# Designing a nanobody against a Paenibacillaceae NMP kinase

An aspartate stands out at this site on the broad-specificity NMP kinase from Paenibacillaceae. It sits in a loop leading into a strand, with several phenylalanines nearby.

Target sequence: MTFPLFIVAGTSGSGKTTVSYEVQKVLGVGFNVYDMDTIVVKQDFQTACNNWIRIAYHNALGGNTTILFGAVPYPYNVFVCDHFHHFDQLHYLLLHCNQDTRNQRLTERGGWTPNGIQQTIAYGEKQYAEFKRANFPIINTTDTPVTQVAEQIKEWVLKPEG

Starting nanobody: EVQLLESGGGEVQPGGSLRLSCAASGFTFMVYHFSWYRQAPGKQREWVSTIKINGSTEYAESVKGRFTISRDNAKNTLYLQMSSLRAEDTAVYYCATLPASTRRVRDESNVAYWGQGTLVTVKP

Computed backbone of the complex, before any changes:
Amino acid sequence: MTFPLFIVAGTSGSGKTTVSYEVQKVLGVGFNVYDMDTIVVKQDFQTACNNWIRIAYHNALGGNTTILFGAVPYPYNVFVCDHFHHFDQLHYLLLHCNQDTRNQRLTERGGWTPNGIQQTIAYGEKQYAEFKRANFPIINTTDTPVTQVAEQIKEWVLKPEG
Amino acid sequence: EVQLLESGGGEVQPGGSLRLSCAASGFTFMVYHFSWYRQAPGKQREWVSTIKINGSTEYAESVKGRFTISRDNAKNTLYLQMSSLRAEDTAVYYCATLPASTRRVRDESNVAYWGQGTLVTVKP
Repeated sequence: MTFPLFIVAGTSGSGKTTVSYEVQKVLGVGFNVYDMDTIVVKQDFQTACNNWIRIAYHNALGGNTTILFGAVPYPYNVFVCDHFHHFDQLHYLLLHCNQDTRNQRLTERGGWTPNGIQQTIAYGEKQYAEFKRANFPIINTTDTPVTQVAEQIKEWVLKPEG
Repeated sequence: EVQLLESGGGEVQPGGSLRLSCAASGFTFMVYHFSWYRQAPGKQREWVSTIKINGSTEYAESVKGRFTISRDNAKNTLYLQMSSLRAEDTAVYYCATLPASTRRVRDESNVAYWGQGTLVTVKP
């Protein structure tokens, strides 16, 4: 028995964390929404990743769908996790904001060097280009209220898909 | 830029073996299912095999037990090990990608990217 898994991706500054809490509020019974960062200890992203996939599997056995918010496949390589073989579909969506908004968000967050911010922006643009080319879903967070982003994610999760 | 480059084709005697490779670049390899298709001269392209993101595999009945699909996510490479080759296996073989959300993995219309093809000829 195999299950679908939902991943909402985005690099730092894309709005991922704020949106995850709103999505948790708007999804009804049968769904579990997690920000993958919440159980990372001492920068051990891969242990956290493995634990989240184990949780997603047990949620699926109980009939619940899991949505994980995290930058995939880096730093979260879900594909090498012990229980990932139970998931034969990966629904993958990108949260993206423009470079100026990302710069502002990371600057306000603190703890980032100007070079680190620039590297994050560059990675985000590369990821955006890849998603566009592959025709994967992208949700714009630049000028979109959190509640509207969360509703778009809910619609994406509930959309029938072959 | 997205590239899928097949290699390993060539001429082989009936009963022989070949290993095809598909080297991928320009996209995140591990978030795709991968398929092999083949097109014999004068025929429509047909699905051969799929390997999903979780490692599960499906095969066309005509190749089951003789072909093995595999993927190496670390090397961004898809493989097709072909054995017990027959004249009917003569074709251009294409690697193909499908988004990881795809349920109907045998449907050619869901293919996101195609390779250039590599020719396999099984001599009479």

Every structure and every change in binding described here comes from computation, and none has been confirmed by measurement. Numbering runs sequentially along each chain, with no antibody scheme. Each step mutates the current lead, the best binder so far, and is compared with it.

## The strand and its flanking surfaces

Step 1. Is serine in place of Ala100, in CDR3, affinity-enhancing, affinity-reducing or affinity-neutral?

Prediction: Affinity-neutral. Either residue pairs its backbone with the target's Leu90 and rests against it. Serine adds a hydrogen bond to that leucine's backbone, but this may only repay the cost of taking its hydroxyl out of water. Alanine stays.

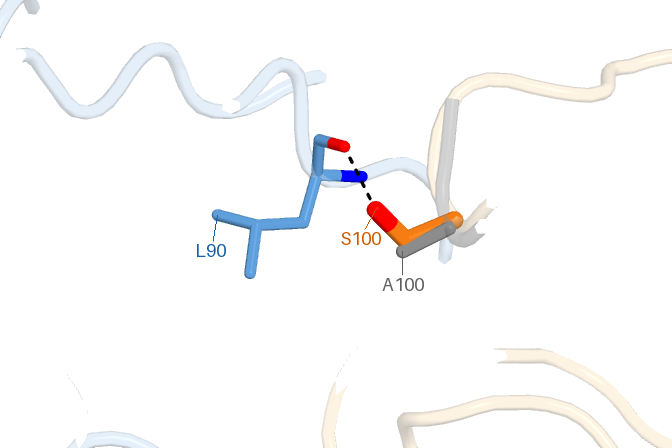
Serine (orange) in place of Ala100 (gray), with the target's Leu90 (blue). Throughout, dashed lines are the polar contacts of just the one model drawn; the description keeps to bonds found in a majority of the models.

Step 2. Is tryptophan in place of Phe27, in CDR1, likely to strengthen binding?

Prediction: No, it is probably neutral. Phenylalanine only grazes the target's Glu130, while tryptophan lies against Pro73, Tyr92, Glu130 and Phe131. However, the binder's Val2, Thr28 and Met30 each give up an interaction, which may cancel the gain.

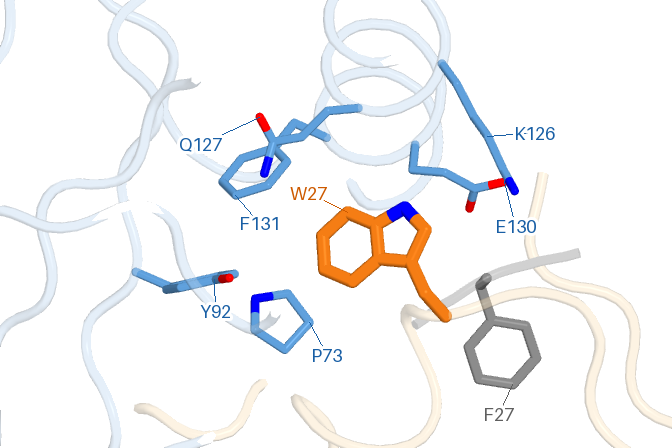
Tryptophan in place of Phe27, with target residues including Pro73, Tyr92, Glu130 and Phe131.

## Around the aspartate loop

Step 3. Where does phenylalanine in place of Ile53, in CDR2, land relative to the current lead?

Prediction: Far below it. Isoleucine nestles among the target's Phe84, Asp88, Gln89 and Leu90. Phenylalanine keeps these neighbours and adds Phe87, so the contacts do not explain the drop.

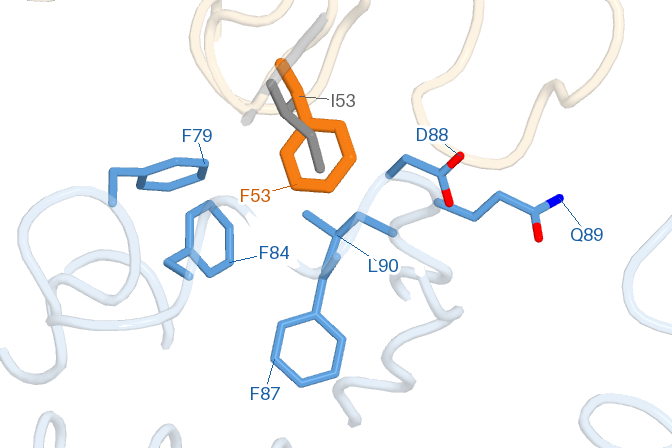
Phenylalanine in place of Ile53, with the target's Phe79, Phe84 and Phe87 through Leu90.

Step 4. Plainly, does glutamate in place of Ile53 help or harm binding?

Prediction: It harms binding severely. Isoleucine's packing gives way to a complex that cannot be modelled reliably. A negative charge probably fits poorly between the target's hydrophobic side chains and its acidic Asp88.

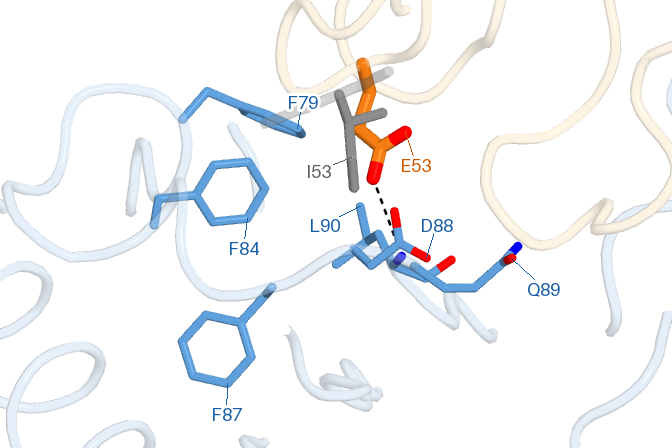
Glutamate in place of Ile53, with target residues including Phe84, Asp88 and Leu90.

Step 5. How should alanine in place of Lys52 (CDR2), with leucine in place of Arg103 (CDR3), be categorised?

Prediction: Strongly affinity-reducing. In the current lead, the lysine forms a salt bridge with the target's Asp88 and the arginine leans on Gln89. The variant has no dependable placement. Losing the salt bridge is a plausible cause, though neither mutation is tested alone.

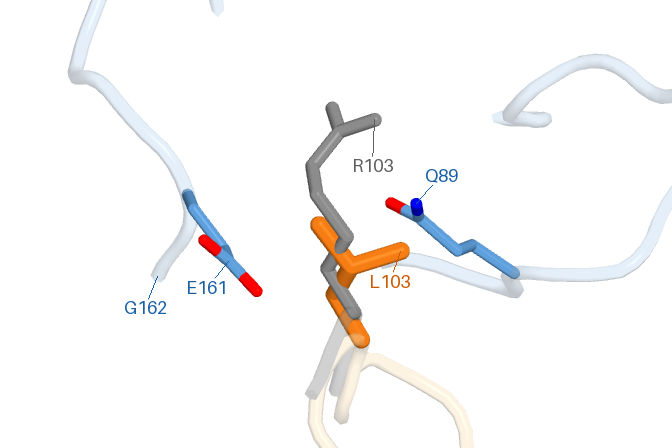
Leucine in place of Arg103, with the target's Gln89, Glu161 and Gly162.

## From the aromatic patch to the loop

Step 6. Is alanine in place of Tyr32, in CDR1, likely to strengthen binding?

Prediction: No, it probably changes little. The tyrosine lies against the target's Phe136, whereas alanine makes no lasting contact. That ring contact appears dispensable in this design.

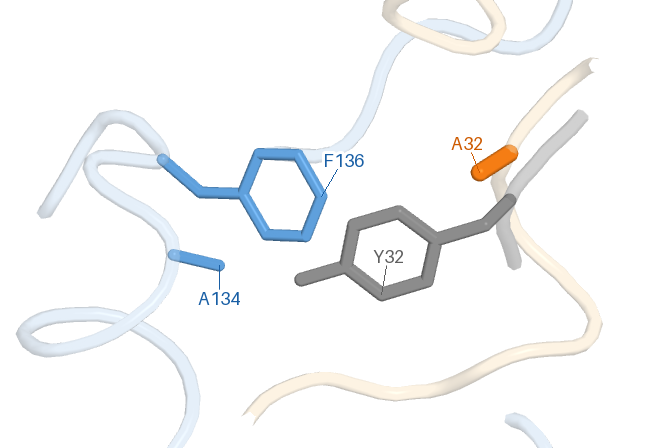
Alanine in place of Tyr32, with the target's Ala134 and Phe136.

Step 7. Where does methionine in place of Asn54, in CDR2, land against the current lead?

Prediction: Below it. Asparagine hydrogen-bonds to the backbone of the target's His85 and touches Phe87 and Asp88. Methionine meets Phe84, Phe87 and Asp88 but loses that bond. The binder shifts and its Lys52 salt bridge breaks, suggesting that the small amide helps position CDR2.

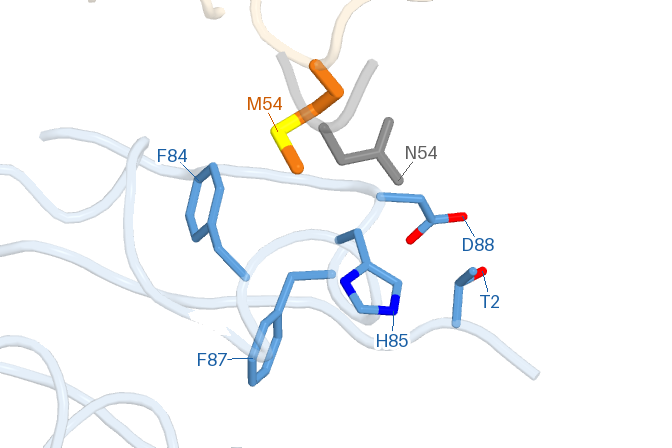
Methionine in place of Asn54, with target residues including Phe84, His85, Phe87 and Asp88.

Step 8. Does proline in place of His33 (CDR1), with tyrosine in place of Arg103, help or harm binding?

Prediction: The pair harms it greatly. Beforehand, the histidine brushes the target's Asp88 and the arginine contacts Gln89. Afterwards, no convincing bound arrangement emerges. Proline may distort the binder's backbone, but the tyrosine could also be responsible.

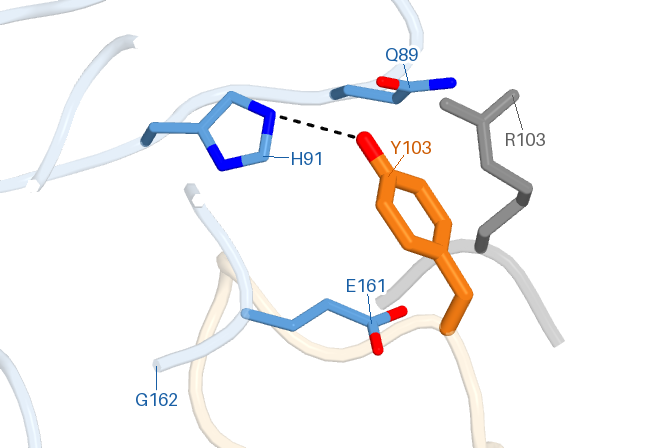
Tyrosine in place of Arg103, with the target's Gln89, His91, Glu161 and Gly162.

## The CDR1 face and the end of CDR3

Step 9. Which category fits tyrosine in place of Phe27, with isoleucine in place of Thr102 in CDR3?

Prediction: Affinity-neutral. Position 27 loses its faint contact with the target's Glu130, and position 102 still only skims Gln89. The binder's Val2, Met30 and Val31 lose some packing at no evident net cost. The starting design remains the current lead.

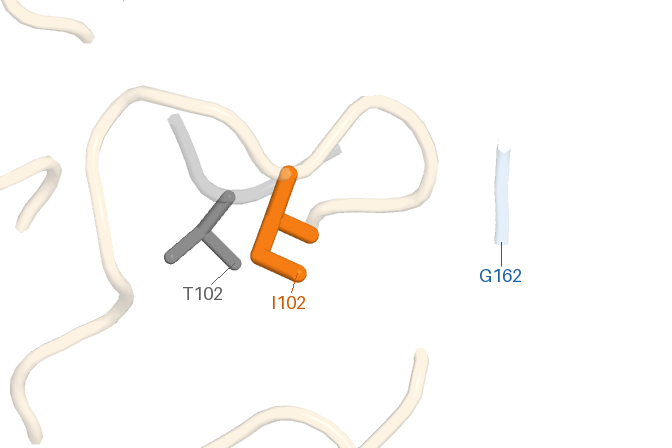
Isoleucine in place of Thr102, with the target's Gly162.

Step 10. Is valine in place of Met30, in CDR1, likely to strengthen binding?

Prediction: Yes, likely. Both side chains sit against the target's Pro73 and Phe79, and the binder's Tyr113 loses a hydrogen bond, so contacts alone do not explain the gain. The shorter, stiffer valine may sacrifice less freedom on meeting this nonpolar surface. It is carried forward.

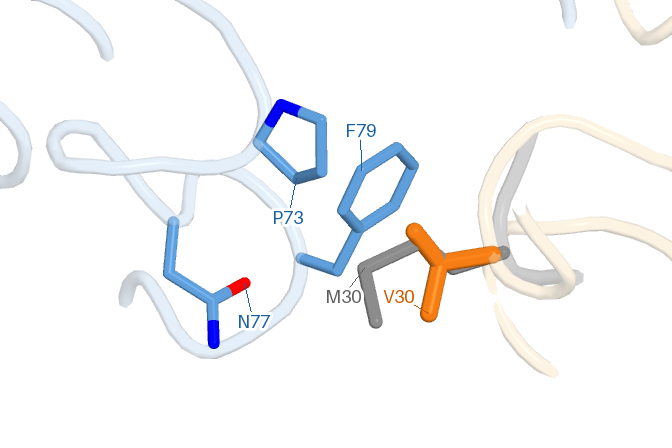
Valine in place of Met30, with the target's Pro73, Asn77 and Phe79.

Step 11. Where does phenylalanine in place of Tyr32 land relative to the current lead?

Prediction: On par. Either ring meets the target's Phe136, so the hydroxyl seems to matter little here. The binder's Tyr113 regains its hydrogen bond to the backbone of the target's Arg133 without clear benefit. Tyrosine stays.

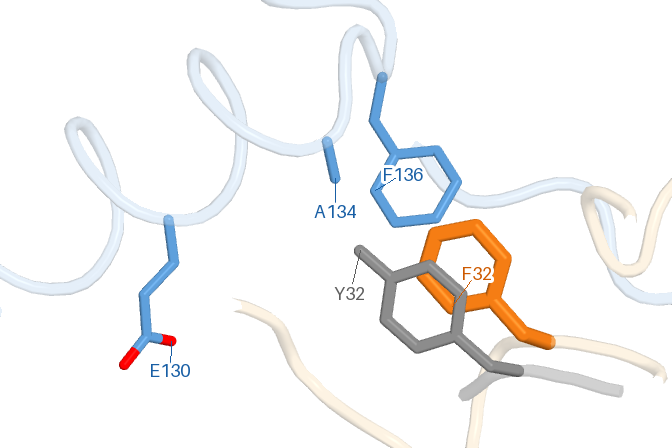
Phenylalanine in place of Tyr32, with the target's Glu130, Ala134 and Phe136.

Step 12. Put plainly, does leucine in place of Ala112, in CDR3, help or harm binding?

Prediction: It helps. Alanine has no consistent partner, while leucine reaches the target's Phe136, probably burying more hydrophobic surface. The binder's Tyr32 also gains a hydrogen bond to the target's Glu130, and its Asn54 now touches the target's Phe84. This variant becomes the current lead.

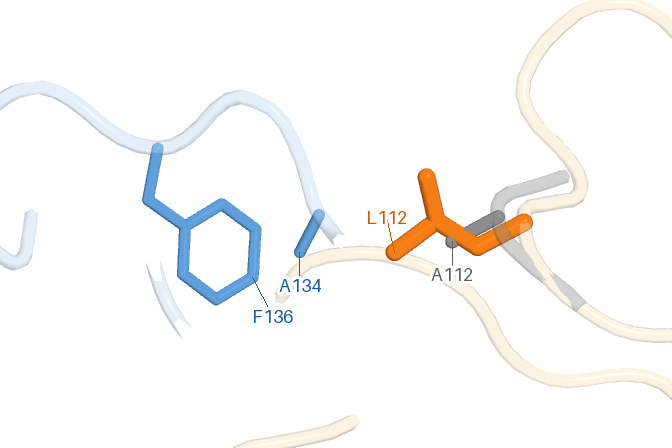
Leucine in place of Ala112, with the target's Ala134 and Phe136.

## Along the strand and the adjoining loop

Step 13. How should leucine in place of Ala100, with tyrosine in place of Arg104, both in CDR3, be categorised?

Prediction: Strongly affinity-reducing. Leucine touches the target's Leu90, Tyr92 and Phe136 but loses alanine's backbone pairing. Tyrosine forfeits the arginine's salt bridge with the target's Glu161 and finds no steady partner. The binder also loses its Lys52 salt bridge and some Ile53 packing. Either mutation could be the cause.

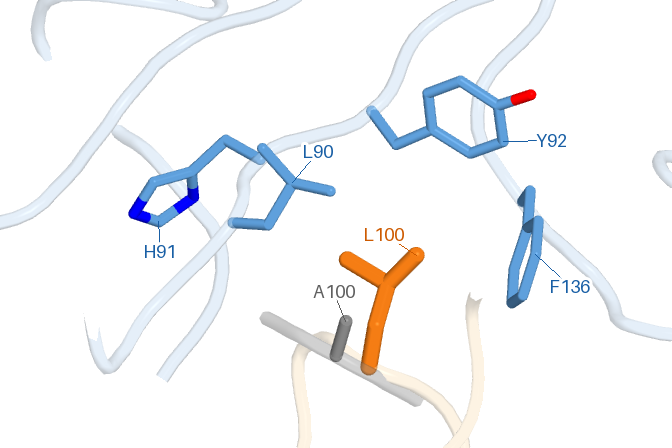
Leucine in place of Ala100, with the target's Leu90, His91, Tyr92 and Phe136.

Step 14. Is aspartate in place of Arg103 likely to strengthen binding?

Prediction: No, it is probably neutral. Aspartate keeps the contact with the target's Gln89 and drops the one with Glu161, while the binder's Ser101 backbone gains a hydrogen bond to that glutamine. Arginine stays, but tolerance of a reversed charge hints that the accompanying mutations matter more in steps 5 and 8.

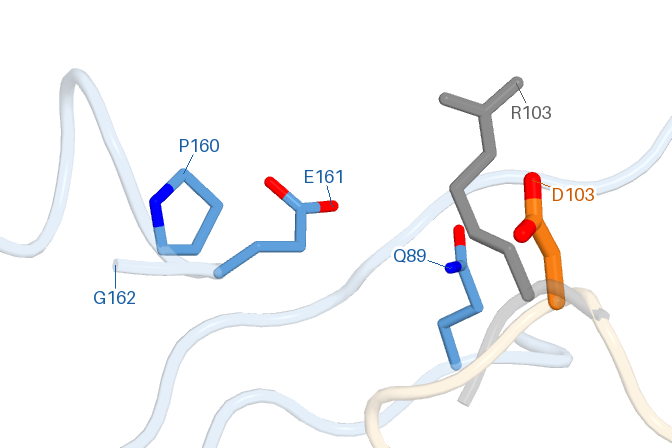
Aspartate in place of Arg103, with the target's Gln89, Pro160, Glu161 and Gly162.

Step 15. Where does leucine in place of Asn54 land against the current lead?

Prediction: Far below it. Leucine touches the target's Phe84 and Asp88 but cannot supply the hydrogen bond to His85. As with methionine, the binder moves and its Lys52 salt bridge is lost, which again suggests a need for the polar amide.

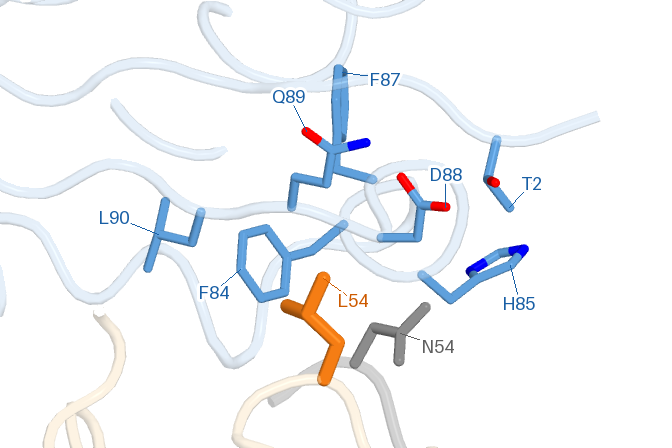
Leucine in place of Asn54, with target residues including Phe84, His85, Phe87 and Asp88.

Step 16. Does aspartate in place of Ser101, with tryptophan in place of Leu112, both in CDR3, help or harm binding?

Prediction: The pair harms it badly. Aspartate keeps serine's contacts with the target's Leu90 and His91, and its backbone adds a bond to Gln89. Tryptophan meets the target's Ala134 instead of Phe136, and the binder's Tyr32 loses its hydrogen bond. The bulky ring may fit poorly, although the new charge cannot be ruled out.

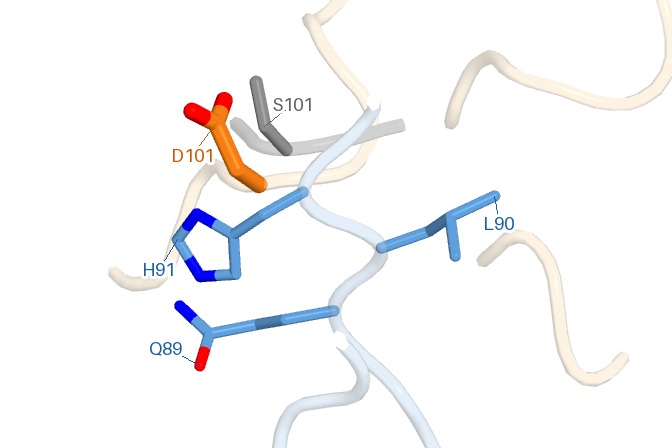
Aspartate in place of Ser101, with the target's Gln89, Leu90 and His91.

Step 17. Which category fits tyrosine in place of His33, with valine in place of Thr102?

Prediction: Affinity-enhancing. Where histidine hardly reaches the target's Asp88, tyrosine rests against it and hydrogen-bonds to its backbone. Valine, like threonine, only skims the target's Gln89. The binder's Ser101 trades contact with the target's His91 for a backbone bond to that glutamine, which the binder's Arg103 stops touching. Tyrosine looks the likelier contributor, but the gain belongs to the pair, and both are kept.

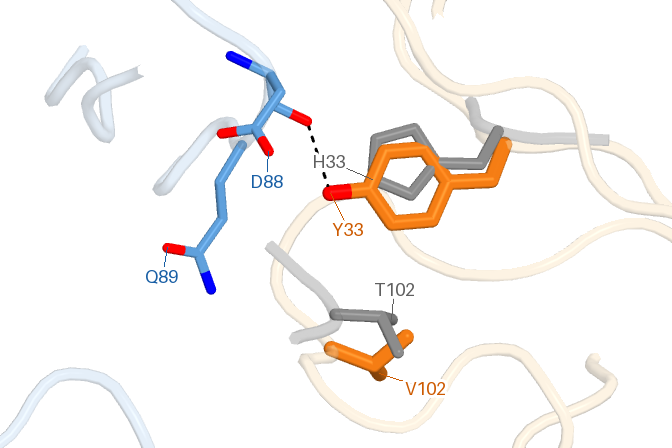
Tyrosine in place of His33 and valine in place of Thr102, with the target's Asp88 and Gln89.

## The whole interface

The best design carries Val30, Tyr33, Val102 and Leu112. It is predicted to bind far better than the start, and its interface is modelled with confidence.

Final nanobody: EVQLLESGGGEVQPGGSLRLSCAASGFTFVVYYFSWYRQAPGKQREWVSTIKINGSTEYAESVKGRFTISRDNAKNTLYLQMSSLRAEDTAVYYCATLPASVRRVRDESNVLYWGQGTLVTVKP

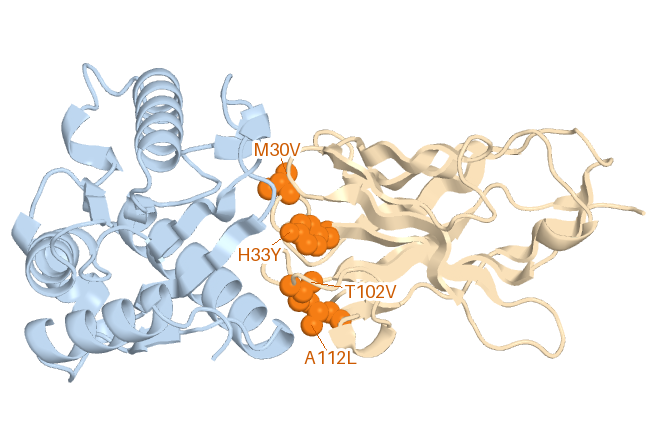
The final complex, with the target pale blue, the binder pale orange and the side chains that differ from the start as orange spheres.

## What this target wants

The predictions favor a binder that surrounds the target's Asp88 loop. In the binder, Lys52 supplies the positive charge, Ile53 the branched hydrophobic packing, and Asn54 and Tyr33 the hydrogen bonds to the loop's backbone. Small residues at binder positions 100 and 101 pair through their backbones with the target's Leu90.

On the flanks, moderately sized aliphatic side chains are favored: valine at binder position 30 for the target's Pro73 and Phe79, and leucine at 112 for the target's Phe136. Binder positions 27 and 32 appear more forgiving.

The predictions argue against an aromatic or acidic residue at binder position 53 and a hydrophobic one at 54. On evidence from paired mutations only, they also suggest caution about removing the binder's Lys52 or Arg104, or placing proline at 33, aspartate at 101, tryptophan at 112 or a bulky hydrophobic residue at 100 or 103.